Target sequence, the ribosome assembly RNA-binding protein YhbY from Gemmatimonadota: MTTSPTTGKERAQLRAEANRLTATVHVGHQGADDSAVRSLDDVLRTQELVKVSLSKNAETNPKELARQLAVSTRSEVVQVIGRTATFYRHNPKLKRKDGVRPRV

Starting binder sequence, a 67-residue minibinder: SNSRIYTIKEIIRISDKVDEAVIAGNIELIERYLREAERMAPRSENPEEGEEYYEMAKEEYELLLAQ

Predicted complex (target, then binder):
Amino acid sequence: MTTSPTTGKERAQLRAEANRLTATVHVGHQGADDSAVRSLDDVLRTQELVKVSLSKNAETNPKELARQLAVSTRSEVVQVIGRTATFYRHNPKLKRKDGVRPRV
Amino acid sequence: SNSRIYTIKEIIRISDKVDEAVIAGNIELIERYLREAERMAPRSENPEEGEEYYEMAKEEYELLLAQ
Repeated sequence: MTTSPTTGKERAQLRAEANRLTATVHVGHQGADDSAVRSLDDVLRTQELVKVSLSKNAETNPKELARQLAVSTRSEVVQVIGRTATFYRHNPKLKRKDGVRPRV
Repeated sequence: SNSRIYTIKEIIRISDKVDEAVIAGNIELIERYLREAERMAPRSENPEEGEEYYEMAKEEYELLLAQ
């Protein structure tokens, strides 16, 4: 697994796809606790790009919350807008229609 | 009189145009759309989110220039 930055074209592809996503994971006021990490990790096993809603009652700001979640799930933050964050994690085991292909 | 206020959907649309131009490698279009995004963000219905969209698009452009 690489921690290298995504290229500008790859980020642009991921952002364009993220703008069409709805949030399917909610992170509660406890922030990046074990429950939140497991929830995000579970979805990342079946989808390479996942949008998360972040509780406004959490004390950690959205950018820091996203960083914590990304570290804990070994994923990359694609963007943080308001109280949403989108994460990318490559999974070579996924079927083609389930995976993102940012390098085309 | 009412000033023009951009919706978040309009902000996303200009952000998407930056993304398309970055994917195409068209530097002039990227810079043109980034200037539009920069002007639109403070005049949107949610300036904080508008600025966030602009900053993310600008980062994509900067990453492209760095490669």

The site on YhbY has two parts. A helical face carries positively charged Lys9, Arg11, Arg15 and Arg20 alongside Gly8, Ala12, Gln13, Ala16 and Asn19. Next to it, a strand runs from Val78 through Gln79 and Val80 to Ile81, followed by Gly82 in a loop. The binder lays its first helix along the helical face, while its third helix reaches both the strand and the target's Arg11 and Arg15.

All structures and binding outcomes here are computed, not measured. Each design makes its replacements in the reference, meaning the best binder so far.

## Design 1

Q: Glu20, in the binder's first helix, has no lasting contact with the target. How does alanine in its place alter recognition?

A: Predicted recognition improves, and this design becomes the reference. Ala20 makes no lasting contact either, so the interface offers no explanation. Alanine's preference for helices may help.

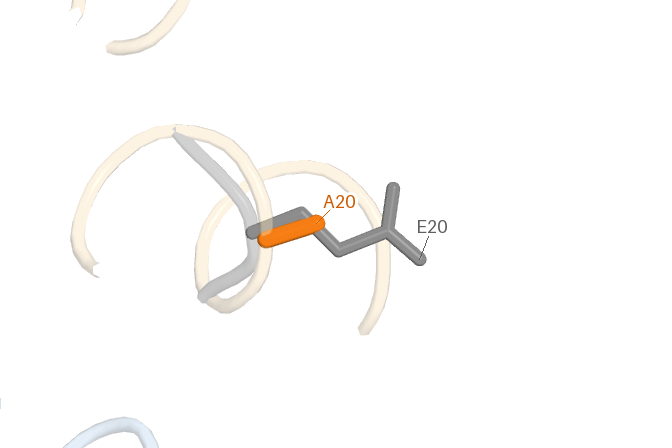
Alanine (orange) in place of binder Glu20 (gray), with no target residue, otherwise shown in blue, near enough to draw. Only one of the repeated predictions is pictured each time, with dashes for its possible hydrogen bonds; the text goes by what most predictions agree on, which may be fewer bonds.

## Design 2

Q: Binder Ile23, in the first helix, rests on target Ala12 and Gln13, while Gly25, in a binder loop, grazes target Lys9. What is the effect of tryptophan in place of Ile23 with aspartate in place of Gly25?

A: Unfavourable: predicted binding suffers, and the reference stands. Trp23 lies against target Lys9 and Val104, and Asp25 forms a salt bridge with that lysine. Binder Ser15 loses its hydrogen bond to target Arg15, and binder Val22 leaves target Gly8 and Lys9. Tryptophan may be too bulky for isoleucine's spot, though either replacement could be responsible.

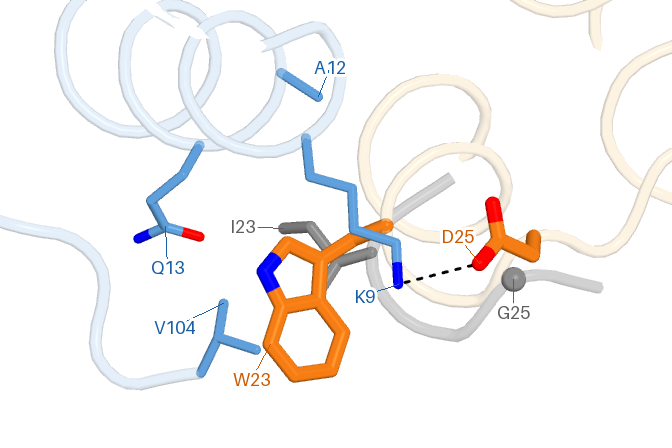
Tryptophan in place of Ile23 and aspartate in place of Gly25, with target Lys9, Ala12, Gln13 and Val104.

## Design 3

Q: In the binder's third helix, Glu49 sits against target Ile81 and Gly82, and Ala57 just reaches target Arg15. Assess whether phenylalanine in place of Glu49, with leucine in place of Ala57, damages binding.

A: It does; predicted binding suffers badly, and neither is kept. No reliable bound arrangement emerges, so there are no new contacts to read. Both replacements add hydrophobic bulk that might disturb the interface or the fold.

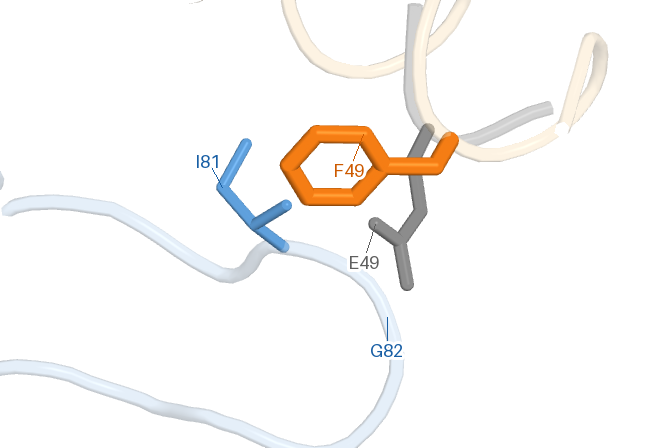
Phenylalanine in place of Glu49, overlaid on the reference pose beside target Ile81 and Gly82.

## Design 4

Q: Binder Leu64, late in the third helix, touches target Lys9. Is valine in its place bad news for binding?

A: No, the prediction is neither good nor bad, and leucine stays. Val64 touches target Gly8 instead, apparently trading one peripheral contact for another of similar worth.

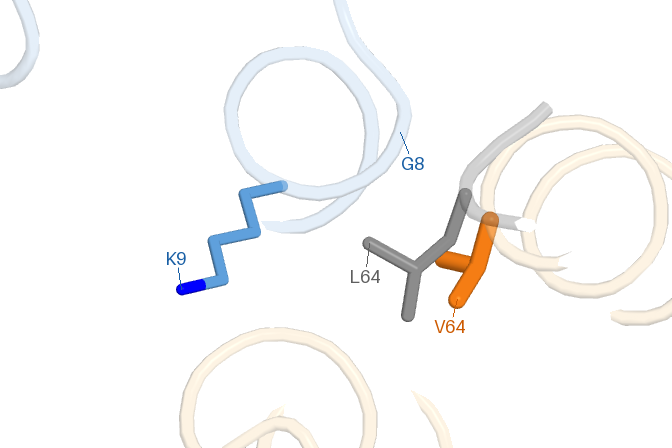
Valine in place of Leu64, with target Gly8 and Lys9.

## Design 5

Q: Binder Met56, midway along the third helix, lies against target Arg15 and Gln79. How does glutamine in its place alter recognition?

A: Modelled recognition improves, and Gln56 joins Ala20 in the reference. It keeps the contact with target Gln79 and hydrogen bonds to the backbone of target Val80. Binder Glu60 gains a salt bridge to target Arg11, although some contacts disappear, including binder Ser15's hydrogen bond to target Arg15. An amide probably suits the strand because it offers hydrogen bonding with much the same reach as methionine.

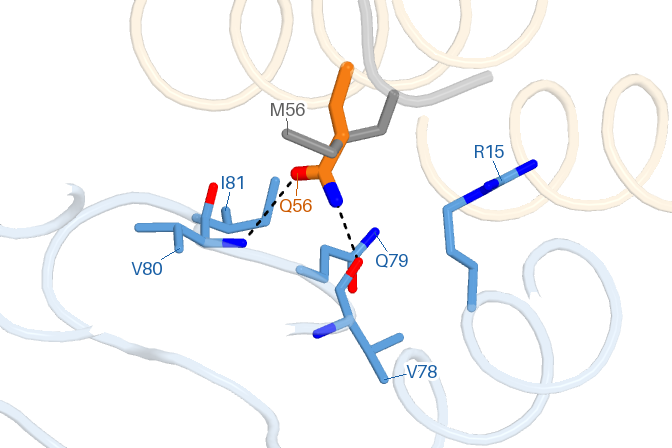
Glutamine in place of Met56, with target Arg15 and Val78 through Ile81.

## Design 6

Q: Binder Tyr53, in the third helix, presses against target Ile81. Characterise the effect of isoleucine in its place.

A: Strongly unfavourable: predicted binding falls sharply, so tyrosine stays. Ile53 still meets target Ile81, but binder Glu52 no longer does, and binder Glu60 loses its salt bridge to target Arg15. The broad ring may seat the helix in a way that a shorter, branched side chain cannot.

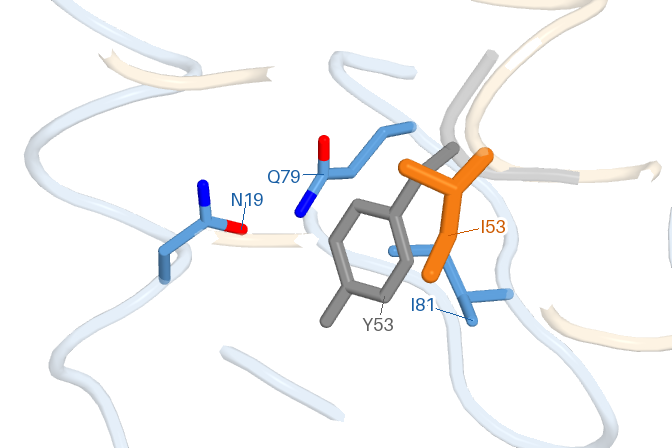
Isoleucine in place of Tyr53, with target Asn19, Gln79 and Ile81.

## Design 7

Q: Binder Glu52, in the third helix, touches target Ile81 and hydrogen bonds to the backbone of target Gly82. Assess whether tyrosine in its place damages binding.

A: It does; computed binding suffers greatly, and the reference is unchanged. The binder adopts a different pose, with Tyr52 against target Arg67. Glutamate's carboxylate, a good partner for a backbone NH, likely helps fix the binder at the end of the strand.

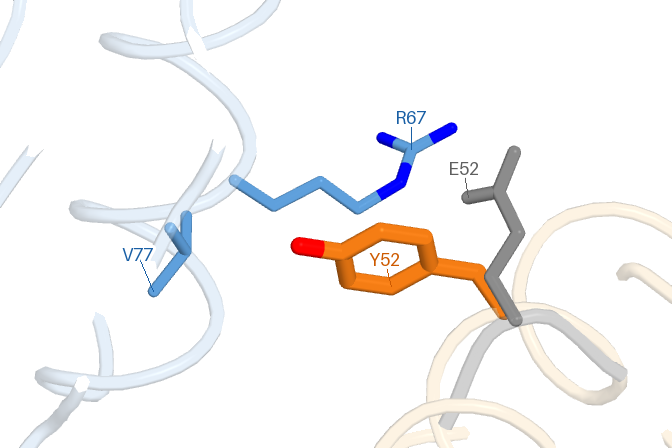
Tyrosine in place of Glu52, with the reference binder overlaid on the new pose near target Arg67 and Val77.

## Design 8

Q: Binder Glu59, in the third helix, has no consistent target partner. May I ask whether phenylalanine in its place is bad news?

A: No, predicted binding is about the same, and glutamate stays. Phe59 also finds no consistent partner, which probably explains the tolerance. Binder Gln56 loses its hydrogen bond to target Val80 at no evident cost.

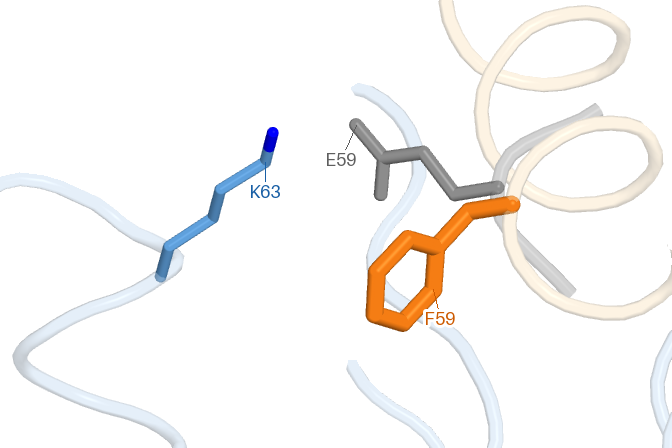
Phenylalanine in place of Glu59, with target Lys63.

## Design 9

Q: Binder Asp19, in the first helix, rests on target Ala12 and Arg15 and forms a salt bridge with the arginine. How does valine in its place alter recognition?

A: Predicted recognition worsens greatly, and aspartate stays. Val19 touches only target Ala12, which binder Val22 and Ile23 now leave. Binder Glu59 picks up a salt bridge to target Arg15 without rescuing the design. This suggests that the charge pair at position 19 also positions the first helix.

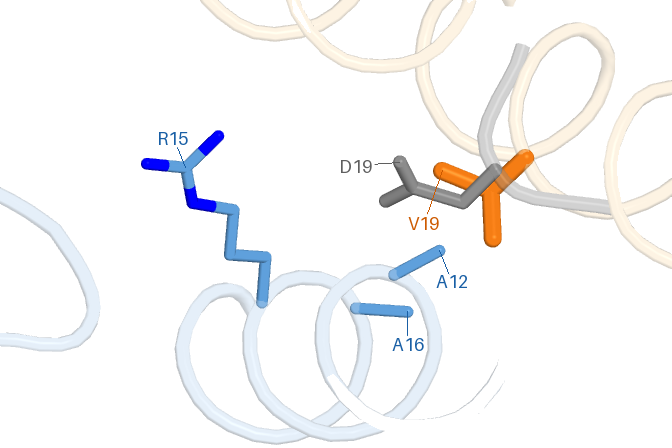
Valine in place of Asp19, with target Ala12, Arg15 and Ala16.

## Design 10

Q: Binder Gln56 contacts target Gln79 and the Val80 backbone, while binder Glu60, a helical turn away, forms salt bridges with target Arg11 and Arg15. Characterise the effect of serine in place of Gln56 with lysine in place of Glu60.

A: Very unfavourable: modelled binding suffers heavily, and both are dropped. Ser56 hydrogen bonds to target Gln79. Lys60 bonds to the backbone of target Val78 but brings its positive charge close to target Arg11. Exchanging salt bridges for repulsion is a likely cause, though the shorter serine may contribute.

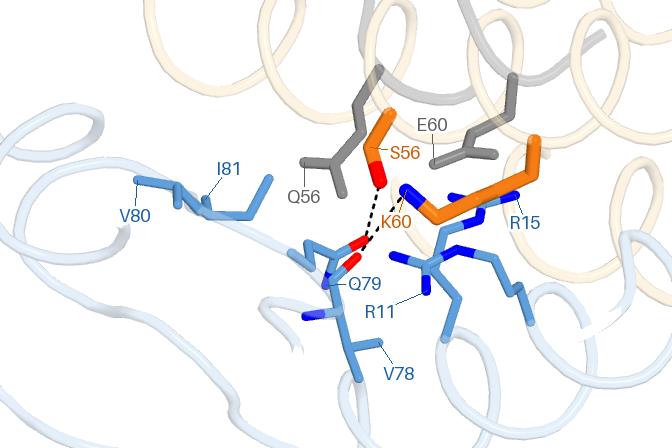
Serine in place of Gln56 and lysine in place of Glu60, with target Arg11, Arg15 and Val78 through Ile81.

## Design 11

Q: Binder Ile23 sits on target Ala12 and Gln13, whereas binder Glu59 lacks a regular partner. Assess whether tryptophan in place of Ile23, with tyrosine in place of Glu59, damages binding.

A: It does; predicted binding suffers severely, and the reference holds. Trp23 meets target Lys9 instead of isoleucine's partners, Tyr59 makes no lasting contact, and binder Gln56 loses its bond to target Val80. Since position 59 tolerates phenylalanine, suspicion falls on the tryptophan, although it is not tested alone.

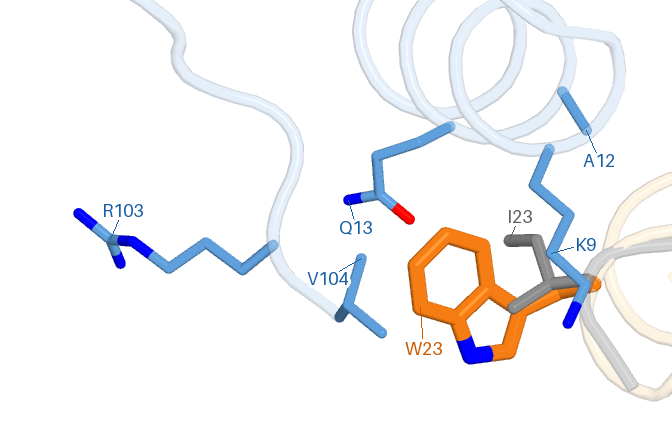
Tryptophan in place of Ile23, with target Lys9, Ala12, Gln13, Arg103 and Val104.

## Design 12

Q: Binder Asp19 touches target Ala12 and pairs with the charge of target Arg15. Would arginine in its place be bad news?

A: Yes, it is very bad news for predicted binding, and aspartate remains. Arg19 touches target Ala12, Arg15 and Ala16 and hydrogen bonds to target Gln79, but sets a positive charge beside that Arg15. Binder Glu60 also loses its salt bridge to target Arg11. Together with the valine result, this points to a need for negative charge that extra contacts do not meet.

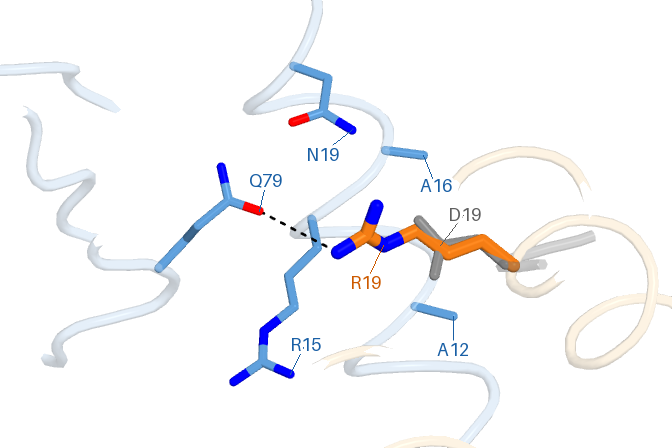
Arginine in place of Asp19, with target Ala12, Arg15, Ala16, Asn19 and Gln79.

## Design 13

Q: Binder Val22, in the first helix, touches target Ala12, and binder Glu49 lies against target Ile81 and Gly82. How does isoleucine in place of Val22, with glutamine in place of Glu49, alter recognition?

A: Predicted recognition improves, and both enter the reference. Each keeps its predecessor's partners, while binder Gln56 gives up the target Val80 backbone to hydrogen bond with target Gln79 and lean on target Arg15. Fuller packing at 22 or less charge beside the hydrophobic target Ile81 could help, but their contributions cannot be separated.

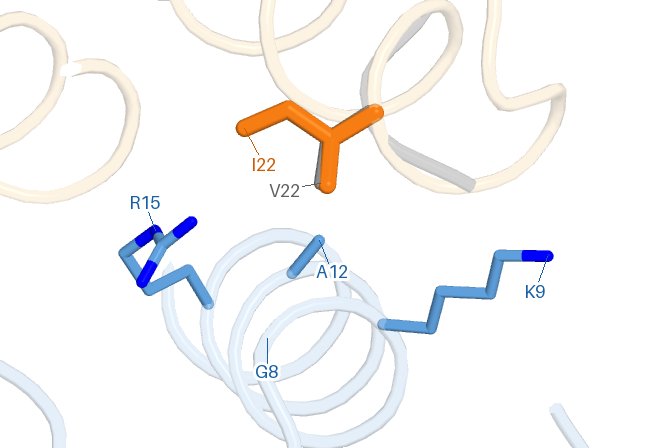
Isoleucine in place of Val22, with target Gly8, Lys9, Ala12 and Arg15.

## Design 14

Q: Binder Glu60 forms salt bridges with target Arg11 and Arg15. Characterise the effect of arginine in its place.

A: Unfavourable: computed binding suffers, and glutamate stays. Arg60 lies against target Arg11, Ala12 and Arg15, close to the last one's positive charge. Binder Asp16 gains a salt bridge to target Arg15, but binder Gln56 loses its hydrogen bond to target Gln79. Reversing the charge probably costs more than the rearrangement recovers.

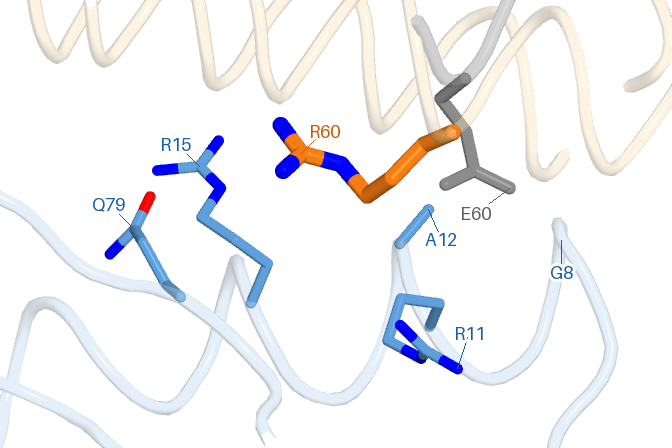
Arginine in place of Glu60, with target Gly8, Arg11, Ala12, Arg15 and Gln79.

## Design 15

Q: With Ile22 and Gln49 now in the binder, its Glu52 still contacts target Ile81 and the Gly82 backbone. Assess whether tyrosine in place of Glu52 damages binding in this setting.

A: It does; predicted binding again suffers greatly, and the reference stands. This time the binder cannot be placed reliably at all, which supports the idea that Glu52 acts as an anchor.

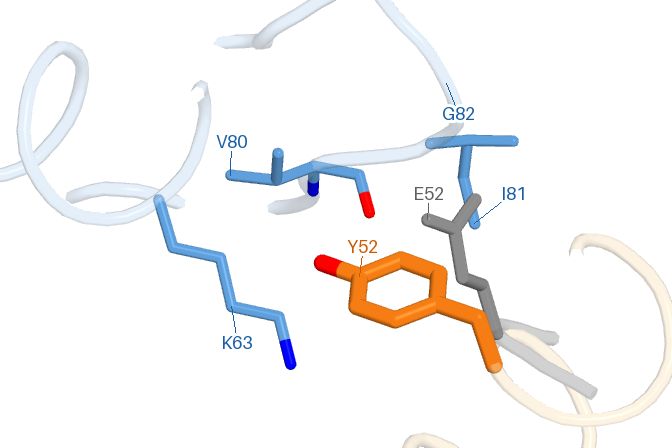
Tyrosine in place of Glu52, overlaid on the reference pose with target Lys63, Val80, Ile81 and Gly82.

## Design 16

Q: Binder Ile23 rests on target Ala12 and Gln13, and binder Gln56 touches target Arg15 and hydrogen bonds to target Gln79. May I ask whether tyrosine in place of Ile23, with aspartate in place of Gln56, is bad news?

A: Yes, expected binding is far poorer, and neither is kept. Asp56 forms a salt bridge with target Arg15 and still bonds to target Gln79. Tyr23 touches target Lys9 and Gln13 but misses Ala12, and binder Gln49 and Glu52 both leave target Ile81. The ring may fit poorly, or the short aspartate may pull the third helix out of position.

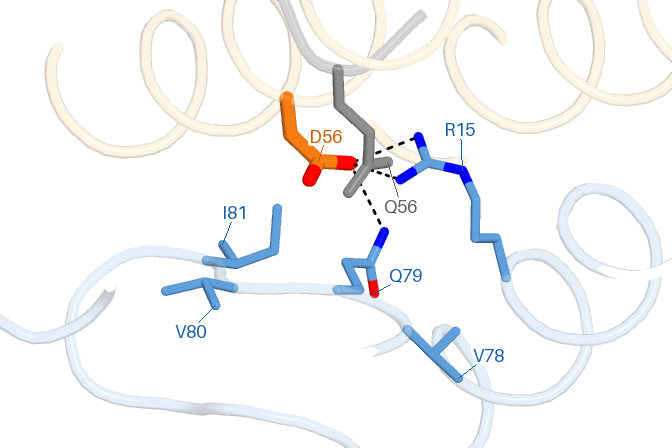
Aspartate in place of Gln56, with target Arg15 and Val78 through Ile81.

## Design 17

Q: Binder Gln56 contacts target Arg15 and Gln79, and binder Glu60 pairs with target Arg11 and Arg15. How does tyrosine in place of Gln56, with valine in place of Glu60, alter recognition?

A: Modelled recognition worsens sharply, and both are dropped. The binder shifts, with Tyr56 lying against target Arg11 and Arg15 and hydrogen bonding to the target backbone at Arg11 and Ala12. Val60 touches only target Ala12. Lost salt bridges and added bulk are both plausible causes.

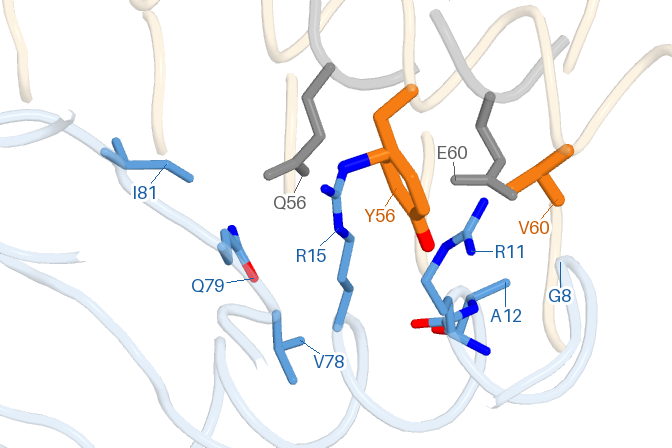
Tyrosine in place of Gln56 and valine in place of Glu60, with target residues including Arg11, Ala12, Arg15 and Gln79.

## What the predictions favour

The best overall is design 13: SNSRIYTIKEIIRISDKVDAAIIAGNIELIERYLREAERMAPRSENPEQGEEYYEQAKEEYELLLAQ

It carries alanine in place of Glu20, isoleucine in place of Val22, and glutamine in place of both Glu49 and Met56. Its predicted binding is far better than that of the starting binder, and its interface is modelled with confidence.

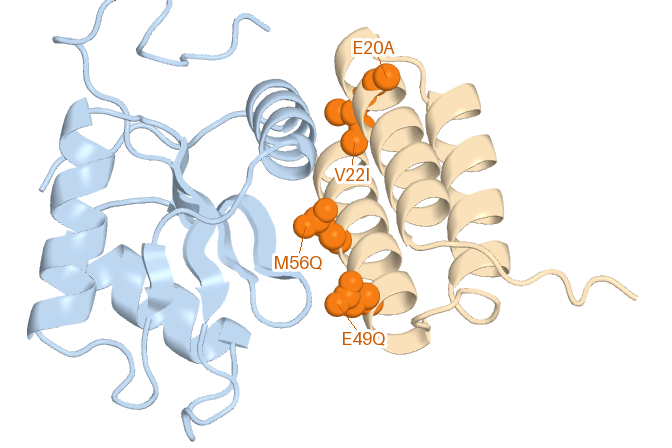
The final complex, with the target pale blue, the binder pale orange and side chains that differ from the start as orange spheres.

Against the target's helix, the predictions favour acidic side chains on the binder: Asp19 facing target Arg15, and Glu60 facing target Arg11 and Arg15. Moderately sized aliphatic residues, binder Ile22 and Ile23, cover target Ala12. Binder Ile12 and Asp16 contact target Asn19, though neither is varied here.

Along the strand, they favour binder Glu52 bonding to the target Gly82 backbone, binder Tyr53 against target Ile81, and glutamine at binder position 56 beside target Gln79. Binder Gln49 also fits, with any benefit seen only alongside Ile22. Away from these contacts, alanine is preferred to glutamate at binder position 20, and phenylalanine at 59 or valine at 64 changes little.

The predictions argue against positive or hydrophobic residues at binder positions 19 and 60, tyrosine at 52 and isoleucine at 53. Large rings at 23 also look risky, although that evidence, like that for valine at 60, comes from paired replacements. New contacts seldom appear to compensate for losing the charge pairs or the hold on the end of the strand.